The target was the delta subunit of NAD-dependent formate dehydrogenase from Gammaproteobacteria.

Target sequence: MTFDYNQQHLIKMANQIAGNMPTRENVPAQIVQHMMQFWTPPMRADLKKIAEHTAELLSDDVLAAVAMQD

Starting nanobody, numbered sequentially along the chain: QVQLVESGGGLVQPGGSLRLSCAASGFTFDAPLSTWVRQAPGKGPEWIATILRSGRIRYADSTKGRFTISRDNAKNTLYLQMTSLKPEDTALYYCARLDRYPGSSSSRLYRGPGTQVTVSS

Computed backbone of the complex, before any changes:
């Protein structure tokens, strides 16, 4: 199944955000805080779908962050 | 029906130990990701530990060295061994898994209702 342009961009952004967190302490919690602060609810929902369908495209820290969300 | 059910919580004194279990039913495959998360009253969720299908394990710094995640694939059960418990560990602990849903080639995110851990003298 092919992702649209926005979803492909979300994958890239999520992995870059995980790699660029200011500290390496609890990176998943930092990602969650970033997404709650700067991402819209549809963007967060789309990331969840990406994790469910193609988990291999997301870093371990991004996957842990998705698992923390309701 | 797919379900995750945590158990092993309770009231314990500081310095004590508990072992939490998260039993999964209705799944047909190993989970790509299994995670423990806790949430204290009035706070946001806190990631505790993750174990991947490969066996790779990651821990939050706040509990590293005191908490150990493990998995029994034959029993489809995830564990969190907690030692040297402190009052600040008081929280609702729940597991979350990215796992295959029966009859599907894709995964779904599943979360249990949680088990309460209260550390108090």
């Amino acid at each position: 199944m092919t992702f649209d342009y926005n979803q492909q961009h979300l994958i890239k952004m999520a992995n870059q955000i995980a790699g660029n967190m200011p500290t390496r302490e609890n990176v998943p919690a930092q990602i969650v805080q970033h997404m709650m602060q700067f991402w819209t609810p549809p963007m967060r929902a789309d990331l969840k779908k990406i994790a469910e369908h193609t988990a291999e495209l997301l870093s371990d820290d991004v996957l842990a962050a998705v698992a923390m969300q309701d | 029906q797919v379900q995750l059910v945590e158990s092993g919580g309770g009231l314990v004194q500081p310095g004590g130990s508990l072992r939490l279990s998260c039993a999964a039913s209705g799944f047909t495959f190993d989970a790509p990701l299994s995670t423990w998360v806790r949430q204290a009253p009035g706070k946001g969720p806190e990631w505790i530990a993750t174990i991947l299908r490969s066996g790779r394990i990651r821990y939050a710094d706040s509990t590293k060295g005191r908490f150990t995640i493990s998995r029994d694939n034959a029993k489809n059960t995830l564990y969190l061994q907690m030692t040297s418990l402190k009052p600040e560990d008081t929280a609702l602990y729940y597991c979350a898994r990215l796992d295959r849903y029966p009859g599907s080639s894709s995964s779904r995110l599943y979360r249990g209702p949680g088990t309460q851990v209260t550390v108090s003298s």

All structures and binding outcomes described here were predicted computationally rather than measured.

The first candidate, Y101D/S107Y, ranked worse than the starting design. In the binder's CDR3, Tyr101 had made no lasting contact, whereas Ser107 had shared a backbone hydrogen bond with target Glu52. The variant could not be placed reliably on the target, and neither substitution could be blamed separately.

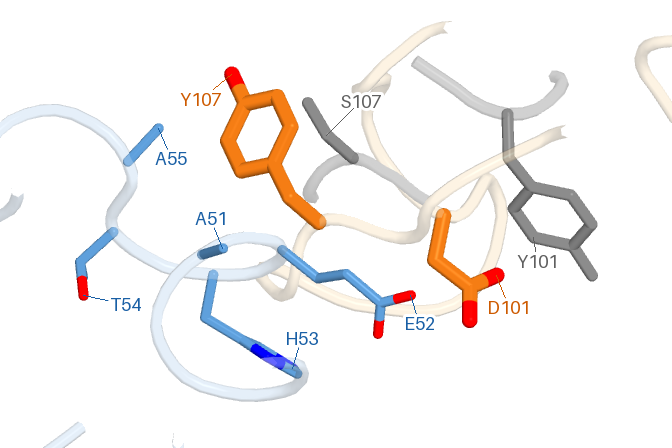
Y101D/S107Y laid onto the earlier pose near target Ala51 to Ala55, with old side chains gray, new ones orange and target residues blue. Here and below, any dashes link polar atoms that lie close in one sampled model; only those that persist from model to model count as bonds in the text.

L33Y, in CDR1, was also disfavored by the calculation. Leu33 had rested against target Leu63, and with tyrosine no dependable binding mode emerged. The larger ring may have been hard to accommodate in the loop as it then stood.

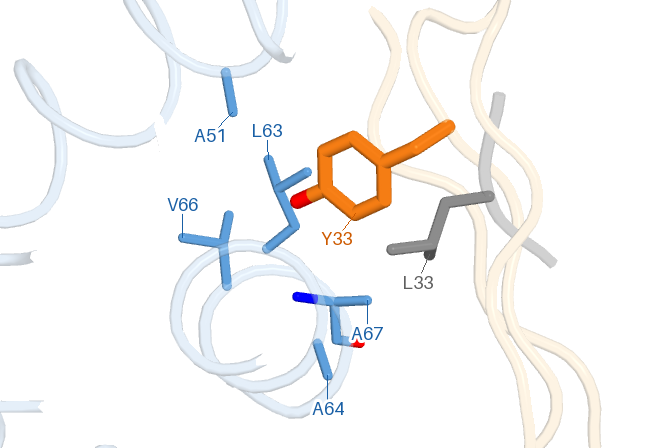
L33Y beside target Leu63, Ala64 and Ala67.

The CDR2 pair R56M/R58T came out behind in the prediction. Arg56 and Arg58 had formed salt bridges with target Asp60 and Asp61, respectively. Neutral side chains cannot balance those adjacent negative charges, which probably explained why the complex became uncertain.

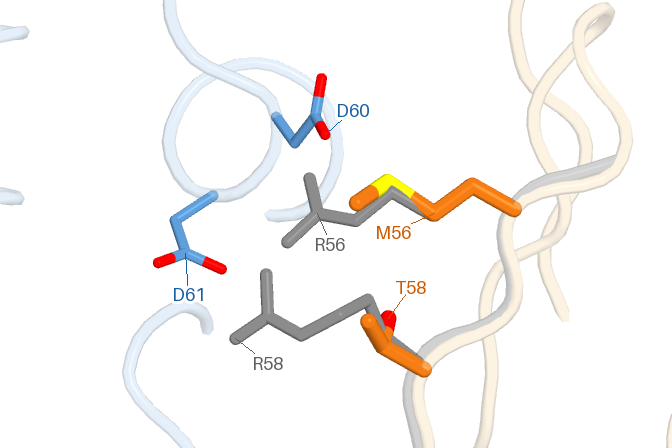
R56M/R58T laid onto the earlier pose, facing target Asp60 and Asp61.

P32I/L33Y ranked far better and became the working design. Pro32 had had no stable partner, and Ile32 only grazed target Ala55. Tyr33 lay against target Leu63 and Ala64 and hydrogen-bonded to the backbone of Asp60 and Ala64, while binder Leu98 lost contact with target Ala51. Since L33Y alone had been disfavored, the outcome depended on position 32. Removing the rigid proline may have let CDR1 seat the ring.

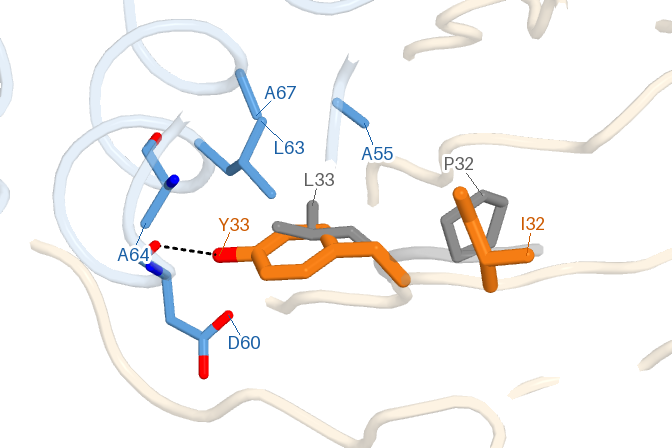
P32I/L33Y with target Ala55, Asp60, Leu63 and Ala64.

Y33M left the ranking about the same, so Tyr33 was retained. Methionine kept the packing against target Leu63 and Ala64 without the hydrogen bonds. Elsewhere, binder Ala96 met target Ala67, and binder Trp47 parted from target Ala64. Covering this nonpolar patch therefore seemed to matter more than supplying a hydroxyl group.

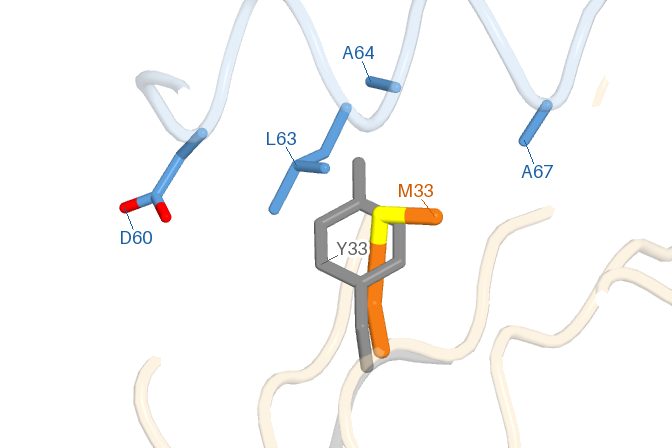
Y33M among target Asp60, Leu63, Ala64 and Ala67.

The CDR3 candidate S107F/L109F was computed to be strongly unfavorable. Both original residues had touched target Glu52 and hydrogen-bonded to it through their backbones, and Leu109 had also nestled against target Lys48, Val66 and Ala67. No credible complex was obtained with the two phenylalanines, which perhaps crowded this closely fitted stretch.

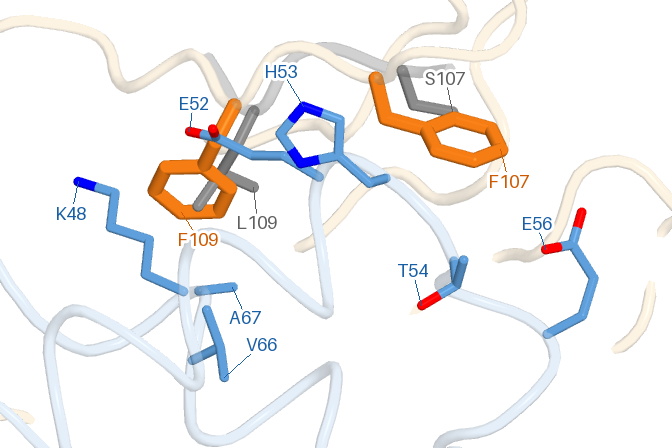
S107F/L109F near target Lys48, Glu52, Val66 and Ala67.

With L52Y/L98H, the binder fell far behind the working design in the prediction. Leu52 in CDR2 had lain against target Asp60, and Leu98 in CDR3 against target Glu52. Exchanging both aliphatic side chains for more polar rings left the binding mode unresolved, so their separate effects were unknown.

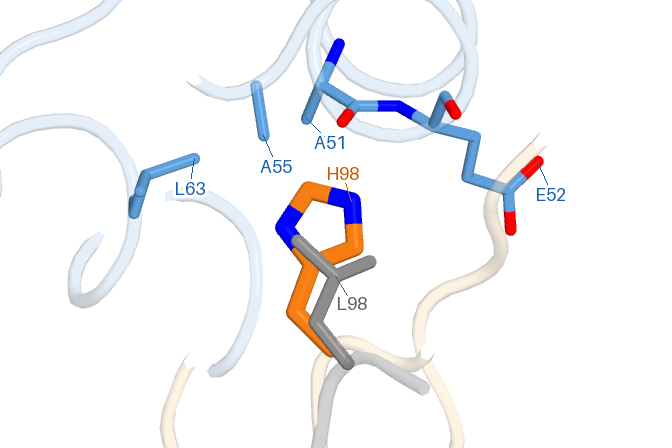
L98H laid onto the earlier pose near target Ala51, Glu52 and Ala55.

R58H/L109R was expected to be a much weaker binder. His58 touched target Pro28 in place of the salt bridge to Asp61. Arg109 gained salt bridges with target Glu52 and Asp70 but gave up the leucine's packing against Lys48, Val66 and Ala67. The binder shifted, taking its Tyr33 off target Ala64 and its Val37 off target Met68. The new charge pairs apparently could not compensate for these losses.

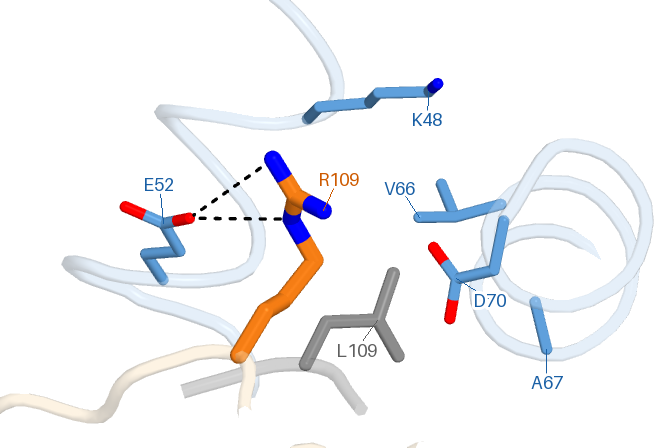
L109R with target Lys48, Glu52, Val66, Ala67 and Asp70.

R58K/L109Y, at the same positions, ranked far worse and gave no trustworthy placement. Lysine preserved the positive charge that had faced target Asp61, but it is shorter than arginine and offers fewer hydrogen bonds. Tyrosine added bulk where Leu109 had fitted against target Val66 and Ala67. Either change could have been responsible.

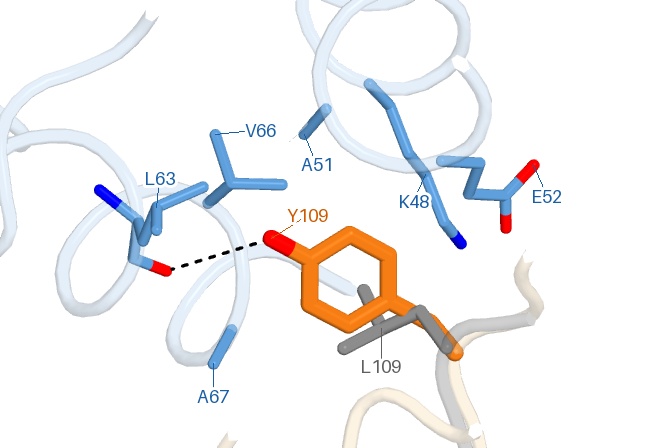
L109Y beside target Lys48, Glu52, Val66 and Ala67.

The calculation also strongly disfavored the single substitution R58Y. Tyr58 contacted target Pro28, Asp61 and Ala64, and replaced the salt bridge to Asp61 with a hydrogen bond. The binder moved, and its Tyr33 left target Leu63 and Ala64 for Ala67. This candidate isolated position 58 and suggested that arginine helped hold the binder in register in a way the neutral ring could not.

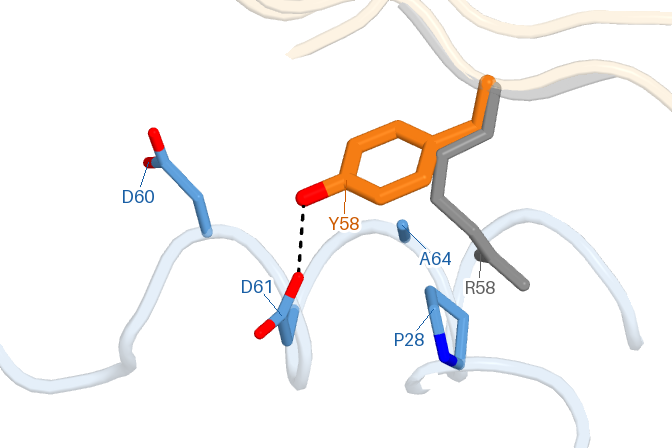
R58Y near target Pro28, Asp60, Asp61 and Ala64, with the old binder laid onto the new pose.

L52F came out ahead in the prediction and was carried forward. Like leucine, Phe52 leaned on target Asp60, but the surrounding contacts changed. Binder Arg58 added a salt bridge to that aspartate, and binder Ala96 reached target Ala67. Tyr33 left target Ala64 and hydrogen-bonded to the backbone of Leu63, while Ser107 lost its backbone bond to target Glu52. The broader ring may have settled CDR2 more snugly over the acidic pair.

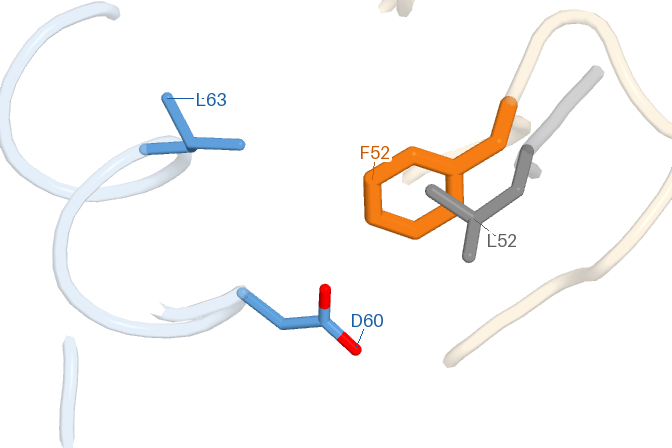
L52F next to target Asp60 and Leu63.

Against this new working design, Y33L/F52G ranked far worse. Leu33 covered target Leu63 and Ala64 without the tyrosine's hydrogen bond, and Gly52 scarcely reached target Asp60. In a shifted orientation, binder Arg53 gained hydrogen bonds to the target, but Arg56 lost its salt bridge to target Asp60 and Trp47 its hydrogen bond to target Asn26. Removing the side chain at position 52 plausibly deprived CDR2 of support, although Leu33 may have contributed.

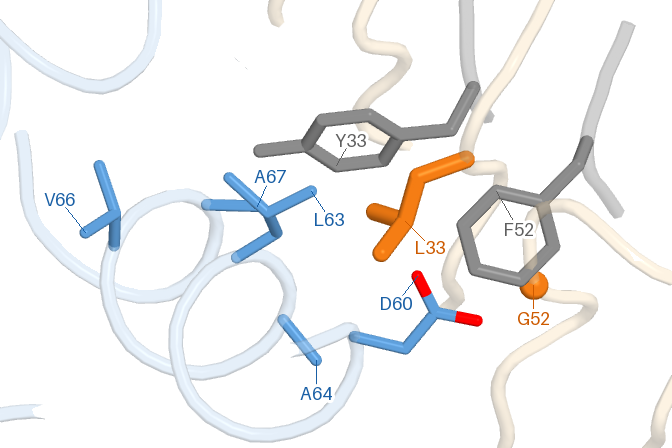
Y33L/F52G with target Asp60, Leu63 and Ala64.

Y33L/S107F was likewise computed to be highly unfavorable. Leu33 still touched target Leu63 but could not bond to its backbone, and binder Arg111 lost a hydrogen bond to target Gln69. Phe107 kept the serine's contact with target Glu52 and even restored the backbone bond. These modest changes did not readily explain so large a decline.

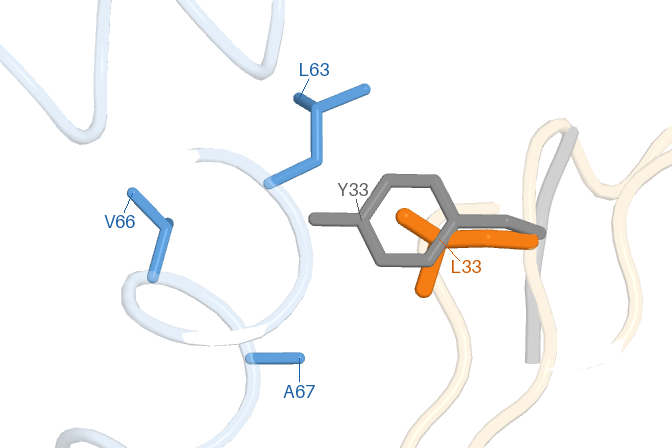
Y33L near target Leu63, Val66 and Ala67.

L98Y on its own was expected to bind much more weakly. Leu98 had sat against target Glu52, and the tyrosine variant had no well-defined position on the target. Together with the earlier candidate containing His98, this suggested that the site had little tolerance for a polar ring.

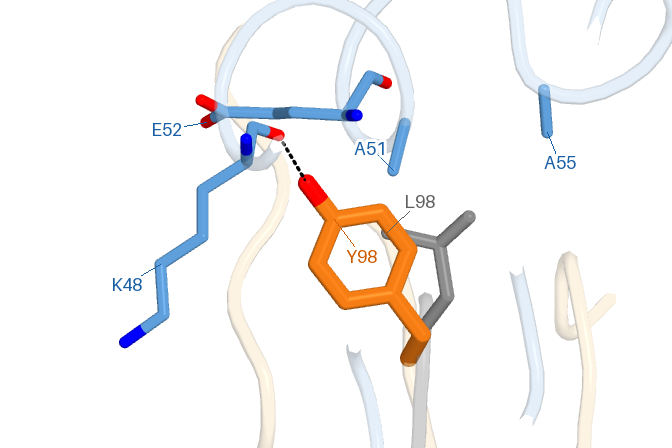
L98Y among target Lys48, Ala51, Glu52 and Ala55.

The prediction put I32L/F52L far behind the working design. Leu32 lost the isoleucine's light contact with target Ala55, and Leu52 only brushed target Asp60. Binder Arg58 lost its bridge to that aspartate, while Tyr33 returned to target Ala64 and Ser107 regained its backbone bond to target Glu52. This undid much of the rearrangement seen with L52F. The decline exceeded that earlier gain, hinting that side-chain shape at position 32 also mattered.

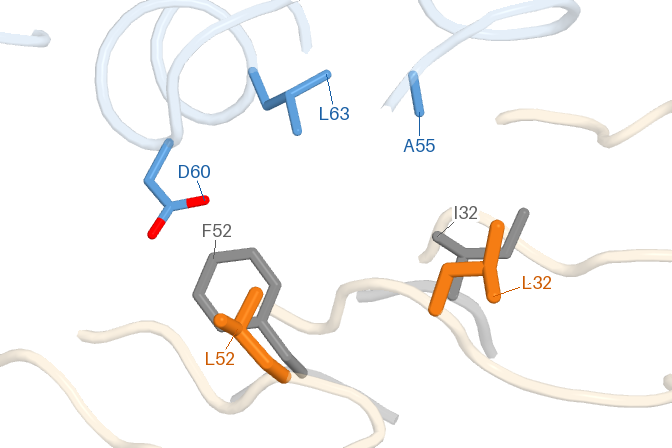
I32L/F52L beside target Ala55, Asp60 and Leu63.

D99I/S107R, in CDR3, was favored by the calculation and became the working design. Arg107 kept the serine's contact with target Glu52 and added a salt bridge to Glu56, although binder Leu109 lost touch with target Ala67. Neither Asp99 nor Ile99 engaged the target consistently. The new bridge was a plausible source of the gain, but removing a negative charge from a loop facing an acidic surface could also have helped, and the two were not tested separately.

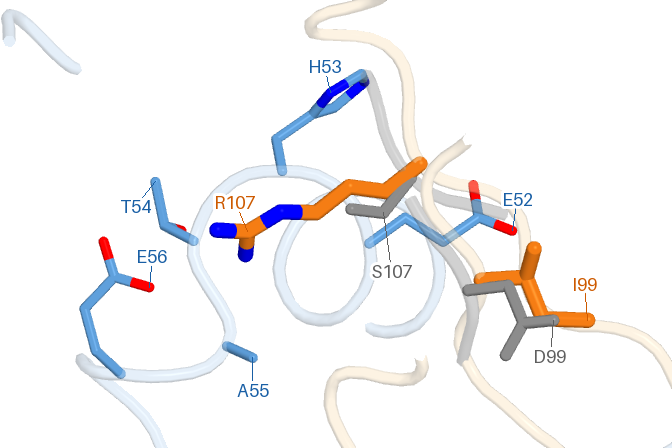
D99I/S107R near target Glu52 to Glu56.

The best design overall thus carried P32I/L33Y/L52F/D99I/S107R. It ranked far better than the starting nanobody, and its interface was predicted with confidence.

Final sequence: QVQLVESGGGLVQPGGSLRLSCAASGFTFDAIYSTWVRQAPGKGPEWIATIFRSGRIRYADSTKGRFTISRDNAKNTLYLQMTSLKPEDTALYYCARLIRYPGSSSRRLYRGPGTQVTVSS

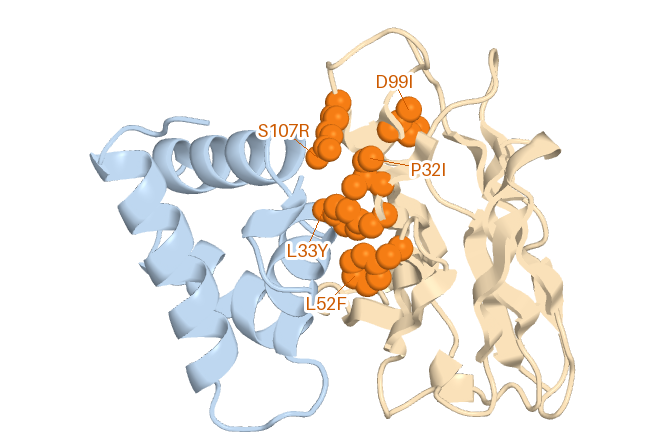
The whole final complex, with the target pale blue, the binder pale orange and side chains that differ from the start as orange spheres.

Taken together, the predictions favored a binder that met the target's acidic residues with arginines and covered the nearby nonpolar helical surface. Binder Arg56 and Arg58 engaged target Asp60 and Asp61, Arg107 reached target Glu56, and framework Arg111 paired with target Asp70. Phenylalanine was the preferred residue tested at binder position 52. Position 33 accepted tyrosine or methionine over target Leu63 when isoleucine preceded it, and leucines at 98 and 109 suited the surface around target Glu52 and Val66. Framework Val37, Pro45 and Trp47 covered target Met68, although they were never varied.

The predictions disfavored Tyr33 next to Pro32, tyrosine at 58 or 98, and every candidate that replaced Arg58, Leu98 or Leu109. Paired substitutions that shrank Phe52 or put an aromatic ring at 107 also ranked worse, though their individual effects were not resolved. New hydrogen bonds or salt bridges did not rescue candidates that shifted the binder away from its established contacts.